# Side-chain replacements in a minibinder against RlpA

The target was the bacterial probable endolytic peptidoglycan transglycosylase RlpA.

Target sequence: MRLLKFVCFSSVLGLLYACSPKVSQQGKASYYADKFDGRKTASGEIFRNHKLTAAHKTLPFGTKVKVTNLNNGKTVKVRVNDRGPFVAGRIIDLSKKAAKKIDIDKEGVAKVKITYKK

Starting binder sequence: QEFESLAEIVKAADRLSDEEMERVVFEFFRRNGEDAIEQMKSLPPAMQNFFSPILKKFLEKEKKKRQ

Predicted structure:
């Protein structure tokens, strides 16, 4: 019985470690206009409106983020390569391609949920 | 067209010609001074880097008007 309890604790800890927790954040999103194509981002990468990229205040560059448009449920995956926006309530700015994939490009600003692994 | 914030100009950017964009940005900087600079700093760096040459041109014109 003591061995079984020890094994159960070890198995539970192993399961918790093997499950990468997902973090979510809600707020407003916007997107880069085409005129911003070719401008240097905070990561040093050149912004391209046809790549699936985004700006975020604090996430490490290269972080993969799932963006869900809360109005229609559509999703797109983006990679963080820039900083900002630095406005309360706005949590992410998307490339034009990413915005088009979830129908944000016509609205200018939309409510989103972002999900990423720690 | 008169914009109340830099965010509105950003949202309208794709429907503006380069000449219209320069004009509305000049008018926005003229009307809003230091507040316009603070709004520019709130943008992602790639967007800030788009506005930098326009701001430089605006400041040069304002300096010439005072001479």
């Amino acid at each position: 019985m003591r061995l079984l309890k020890f094994v159960c604790f070890s198995s539970v800890l192993g399961l918790l470690y093997a499950c990468s927790p997902k973090v979510s954040q809600q707020g407003k999103a916007s997107y880069y206009a085409d005129k911003f194509d070719g401008r240097k981002t905070a990561s040093g990468e050149i912004f391209r409106n046809h790549k699936l990229t985004a700006a975020h205040k604090t996430l490490p560059f290269g972080t993969k983020v799932k963006v869900t448009n809360l109005n229609n449920g559509k999703t797109v995956k983006v990679r963080v390569n820039d900083r900002g926006p630095f406005v309360a309530g706005r949590i992410i700015d998307l490339s034009k391609k990413a915005a088009k994939k979830i129908d944000i490009d016509k609205e200018g600003v939309a409510k989103v949920k972002i999900t990423y692994k720690k | 067209q008169e914009f109340e914030s830099l965010a509105e100009i950003v949202k309208a950017a794709d429907r503006l010609s380069d000449e219209e964009m320069e004009r509305v940005v000049f008018e926005f900087f003229r009307r809003n001074g230091e507040d316009a600079i603070e709004q520019m700093k709130s943008l992602p760096p790639a967007m800030q880097n788009f506005f930098s040459p326009i701001l430089k041109k605006f400041l040069e014109k304002e300096k010439k008007k005072r001479q």

Every structure and binding outcome here was predicted by computation, and none was measured.

## Helices 1 and 4 around target Tyr32 to Phe36

The first mutant, A13L, was predicted to weaken binding greatly relative to the starting design, which remained the incumbent. Binder Ala13, in helix 1, had only grazed target Ala33 and Lys35, and with leucine there the binder could not be placed reliably. A lightly touching alanine can look like an invitation to add bulk, but this one probably had little room.

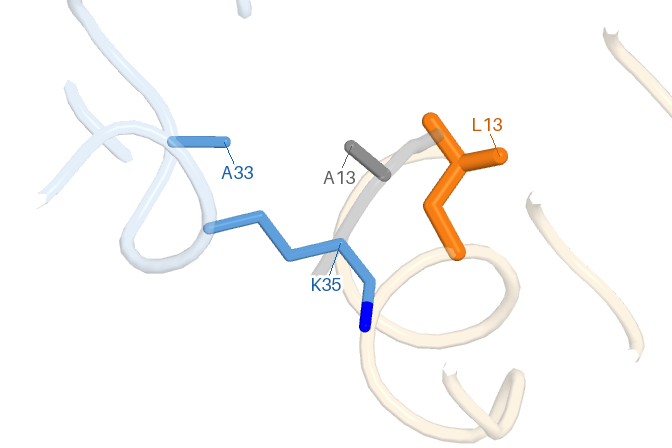
A13L beside target Ala33 and Lys35, with the old side chain in gray, the new one in orange and target residues in blue. In every panel, a dashed line is a polar contact in that particular model; the text follows the consensus of the predictions, so the two can differ.

For A46E versus the incumbent, the computed verdict was far worse. Binder Ala46, in helix 4, had nestled against target Tyr32, Arg39 and Thr41 while its backbone hydrogen-bonded to target Asp82. The mutant gave no trustworthy complex. Glutamate might seem a good partner for that arginine, but it likely crowded the site and brought a negative charge near the aspartate.

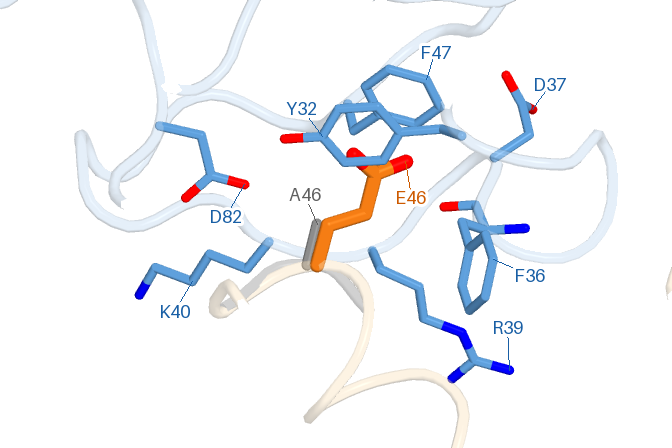
A46E among target residues including Tyr32, Arg39 and Asp82.

The modelled interface after F51W was plausibly less stable. Binder Phe51, also in helix 4, had rested against target Phe36, whereas the tryptophan version had no well-defined binding mode. Aromatic character alone was apparently not enough, and the larger indole may have fitted poorly.

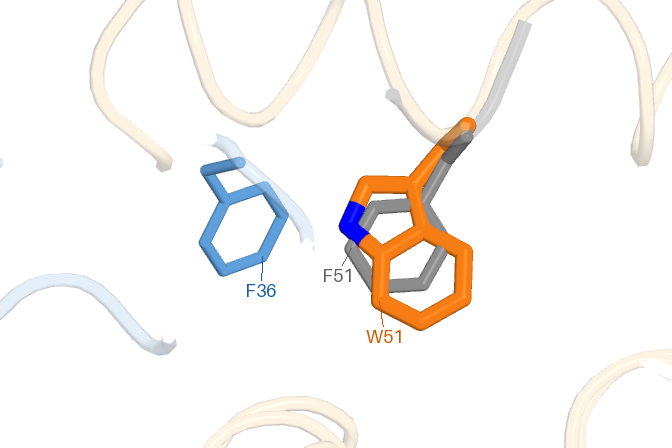
F51W beside target Phe36.

## Charged positions and their neighbours in helices 1 to 3

Benchmarked against the incumbent, the K41N mutant ranked far lower for predicted binding. Binder Lys41, in helix 3, had made only glancing contact with target Phe86, yet the mutant's placement became uncertain. The contacts did not explain so large a loss, though asparagine's low helix propensity may have contributed.

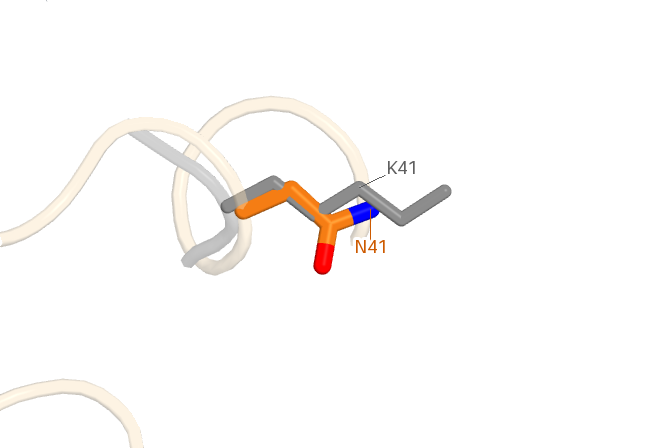
K41N in the binder, with no target residue near enough to be drawn.

D18L was predicted to weaken binding severely. Binder Asp18, in helix 2, had formed a salt bridge with target Lys35, and no dependable complex emerged with leucine. The two side chains are similar in shape, so loss of the charge pair was the likeliest cause.

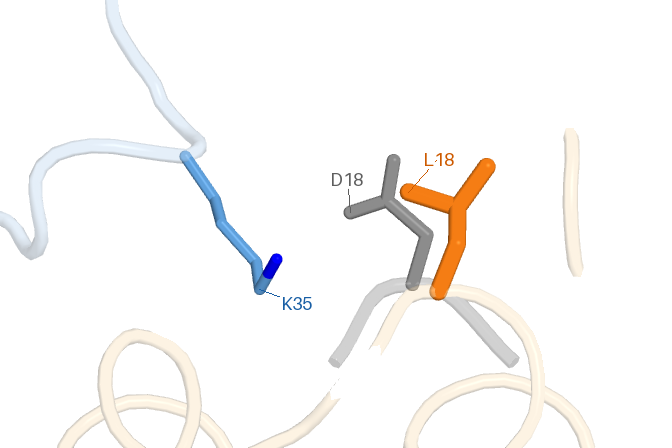
D18L beside target Lys35.

Set against the incumbent, A13E came out far worse in the prediction. The light contacts of binder Ala13 gave way to an unresolved arrangement, although target Lys35 offered a positive charge nearby. Repulsion from target Asp34 was possible, but excess size would account for both glutamate and leucine at this position.

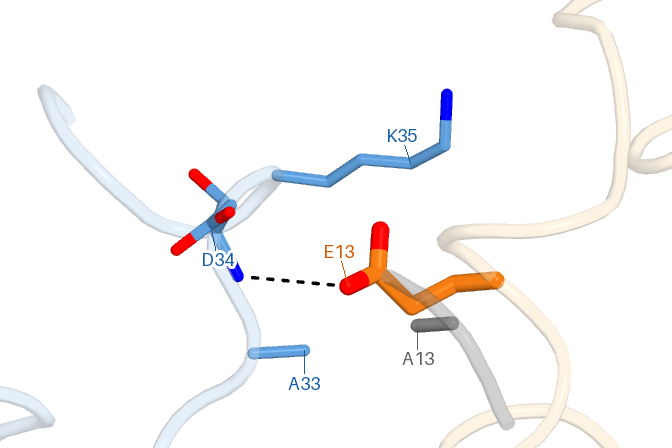
A13E beside target Ala33, Asp34 and Lys35.

After D14R, the modelled interface was plausibly much less stable. Binder Asp14, in helix 1, had lain against target Ala33 and Asp34, hydrogen-bonded to the latter's backbone and formed a salt bridge with target Lys96. Arginine removed a close pairing of two aspartates, but the mutant found no convincing position. The hydrogen bond and salt bridge probably outweighed that repulsion, and arginine would also have faced a positive lysine.

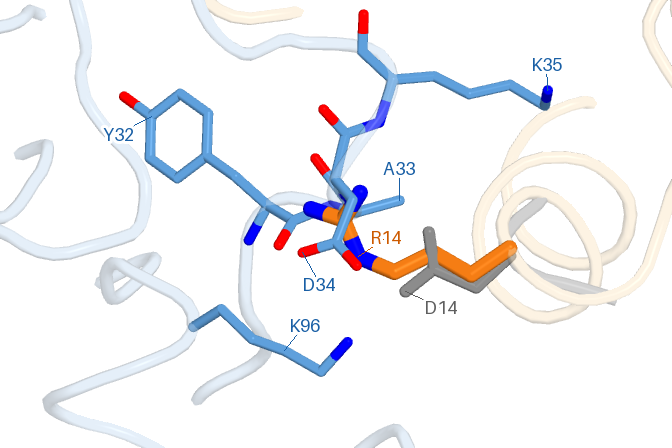
D14R with target residues including Ala33, Asp34 and Lys96.

The double mutant A13L with S42T ranked far below the incumbent for predicted binding. Binder Ser42, in helix 3, had shared a backbone-to-backbone hydrogen bond with target Phe86, but the new model was too uncertain to show contacts at either site. Since A13L had already been very damaging alone, this said little about threonine. The starting design was still the incumbent.

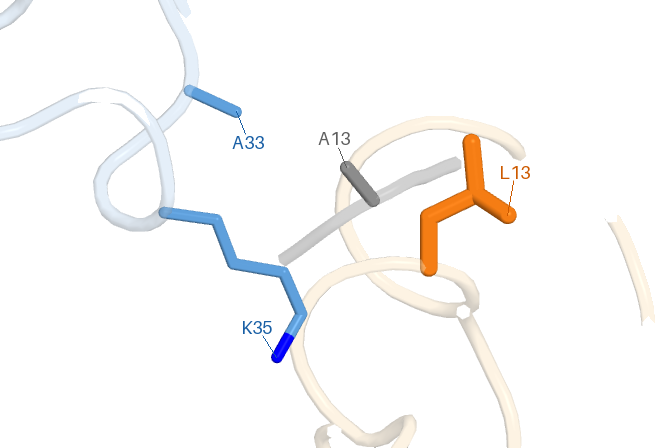
A13L, from the double mutant with S42T, beside target Ala33 and Lys35.

## Helix 1 and the loop after it

V10A was predicted to strengthen binding, and this mutant became the incumbent. Valine and alanine at this helix 1 position both touched target Phe36, so the contact changes lay elsewhere: binder Ala13 now packed against target Lys35, while binder Met21 lost its contact with that lysine. The smaller residue may have let helix 1 settle closer, and alanine also suits a helix better than beta-branched valine does.

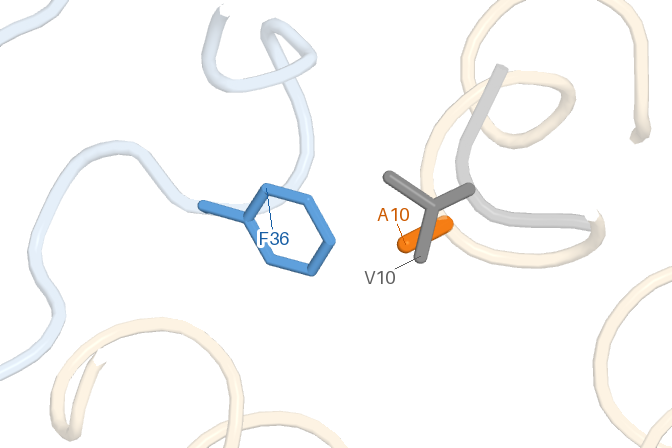
V10A beside target Phe36.

With the V10A incumbent as reference, the computed result for S17Y was far worse. Binder Ser17, in the loop between helices 1 and 2, had merely brushed target Lys35, and the tyrosine mutant could not be positioned with confidence. That faint contact offered little explanation. Serine just ahead of a helix often caps it, so the damage may have been to the binder's own structure.

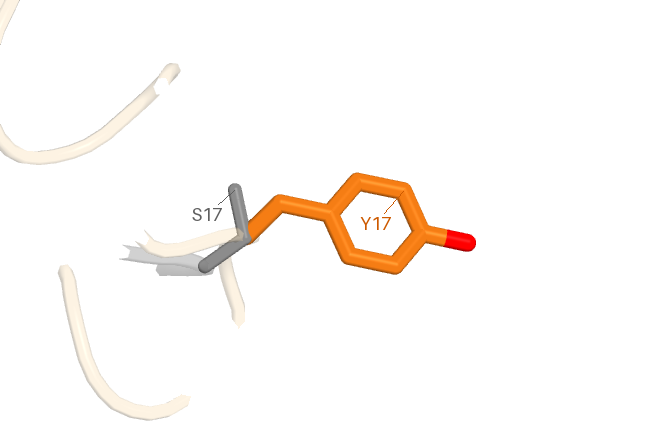
S17Y in the binder, with no target residue near enough to be drawn.

The modelled interface carrying both A7V and L16E was plausibly far less stable. Binder Ala7, in helix 1, had scarcely reached target Arg90, while the backbone of binder Leu16, in the loop, had hydrogen-bonded to target Lys35. No reliable complex remained. Valine could have strained the helix or glutamate could have unsettled the loop, and the two effects could not be separated.

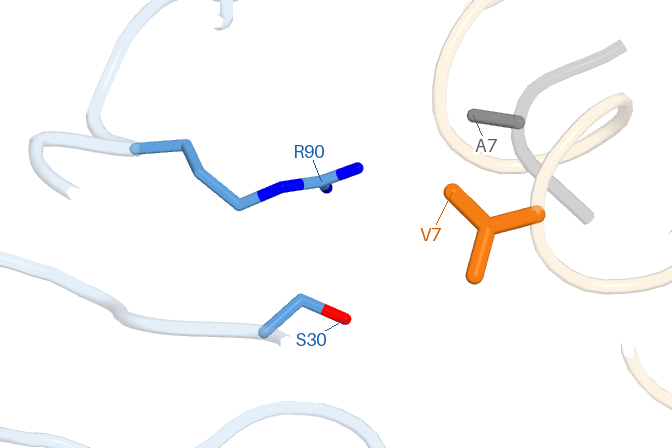
A7V, from the double mutant with L16E, near target Ser30 and Arg90.

## The junction of helices 3 and 4

Compared with the incumbent, the P44T mutant ranked far higher for predicted binding, and the replacement was carried forward alongside V10A. Binder Pro44, in the connecting loop, had sat against target Tyr32, Ala55, Pro85 and Asp93. Threonine kept those contacts and added a hydrogen bond to the tyrosine. Elsewhere, binder Met21 regained target Lys35, and binder Ala46 lost its packing against target Arg39.

The new hydrogen bond was the most likely source of the gain. Threonine is about as compact as proline but brings a hydroxyl and a backbone NH, which would suit a site that mixes rings with polar groups.

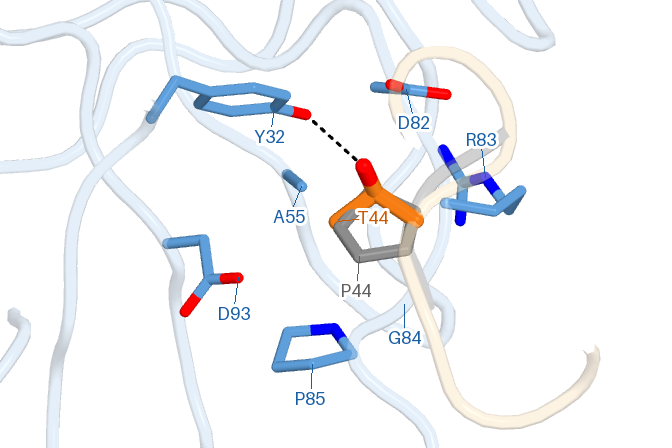
P44T among target residues including Tyr32, Ala55, Pro85 and Asp93.

P45S was predicted to weaken binding sharply. Binder Pro45, at the start of helix 4, had fitted against target Ala42, Asp82 and Arg83, and serine left the binding mode undefined. This ring probably supplied both packing surface and rigidity. Trading proline for a small hydroxyl residue thus had opposite outcomes at adjacent positions.

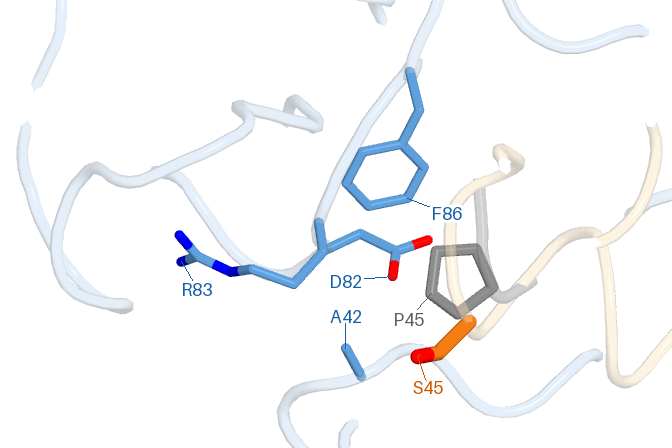
P45S with target Ala42, Asp82, Arg83 and Phe86.

For S42W plus F50Y versus the incumbent, the computed verdict was better, and both joined V10A and P44T in the new incumbent. Binder Trp42 kept the main-chain hydrogen bond to target Phe86. Binder Tyr50, in helix 4, lay against target Lys35, Phe36 and Arg39 just as phenylalanine had, and binder Ala46 recovered its contact with that arginine. A small adjustment in fit may have been responsible, but neither replacement was tested alone, so neither could take the credit.

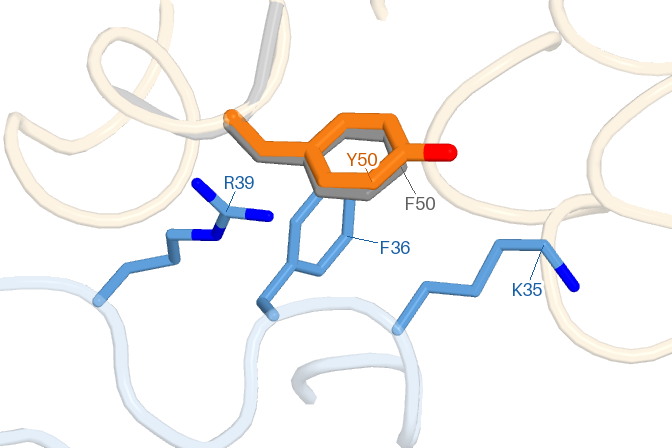
F50Y, from the double mutant with S42W, beside target Lys35, Phe36 and Arg39.

## Backbone contacts with target Lys35 and Asp82

With L16Q, the modelled interface was plausibly much less stable than the incumbent's. Binder Leu16 had engaged target Lys35 through its backbone, which glutamine could in principle also do, yet the mutant had no credible placement. The leucine side chain may have anchored the loop within the binder and so aimed that hydrogen bond. The earlier loss with L16E, though confounded by A7V, was consistent with this reading.

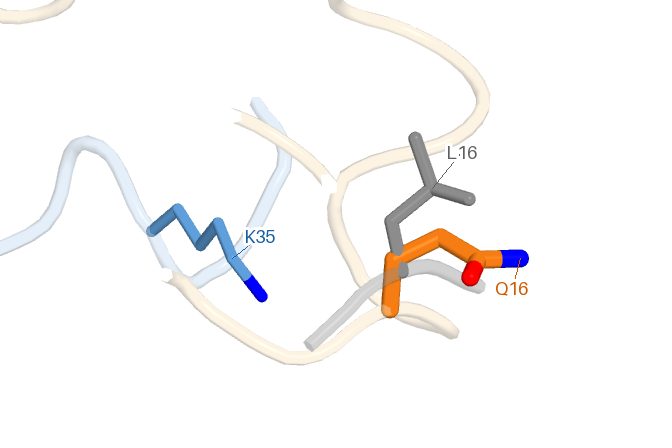
L16Q beside target Lys35.

Benchmarked against the incumbent, the mutant combining L16P and A46R ranked far lower for predicted binding. Binder Leu16 had held its backbone bond to target Lys35, and binder Ala46 had touched target Arg39 and Thr41 while bonding to Asp82. The new complex was too uncertain to interpret. Proline could have distorted the loop, and arginine, like glutamate before it, could have been too large for position 46. Either might have sufficed.

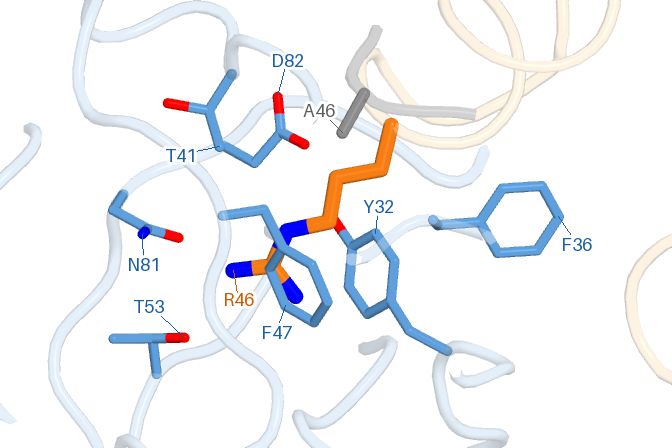
A46R, from the double mutant with L16P, among target residues including Tyr32, Thr41 and Asp82.

## The whole interface

The best design carried V10A, S42W, P44T and F50Y. It ranked far above the starting design for predicted binding, and its interface was modelled with confidence.

Final binder sequence: QEFESLAEIAKAADRLSDEEMERVVFEFFRRNGEDAIEQMKWLTPAMQNYFSPILKKFLEKEKKKRQ

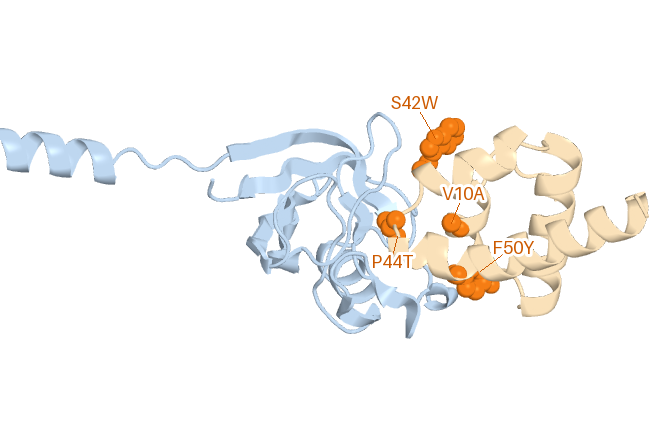
The final complex, with the target in pale blue, the binder in pale orange and side chains that differ from the start as orange spheres.

The predictions favored a binder that surrounded target Lys35 and Phe36. The lysine made hydrogen bonds to the backbones of binder Ala13 and Leu16, formed a salt bridge with binder Asp18, and lay against binder Met21 and Tyr50. The phenylalanine was covered by binder Ala10, Met47, Tyr50 and Phe51. On this side, the preferred binder residues were alanine at 10 and 13, aspartate at 14 and 18 opposite the target's lysines, leucine at 16, and phenylalanine over tryptophan at 51.

Around target Tyr32 and the loop from Asp82 to Phe86, the predictions favored compact binder residues: a hydrogen-bonding threonine at 44, proline at 45 and alanine at 46. Binder Trp42 and Tyr50 were supported only as a pair.

The predictions argued against adding bulk at binder positions 13 or 46, giving up either aspartate, and making 16 or 45 polar. They also favored keeping binder Ser17 and Lys41 over the replacements tried, a reminder that a residue with hardly any target contact was not necessarily free to change.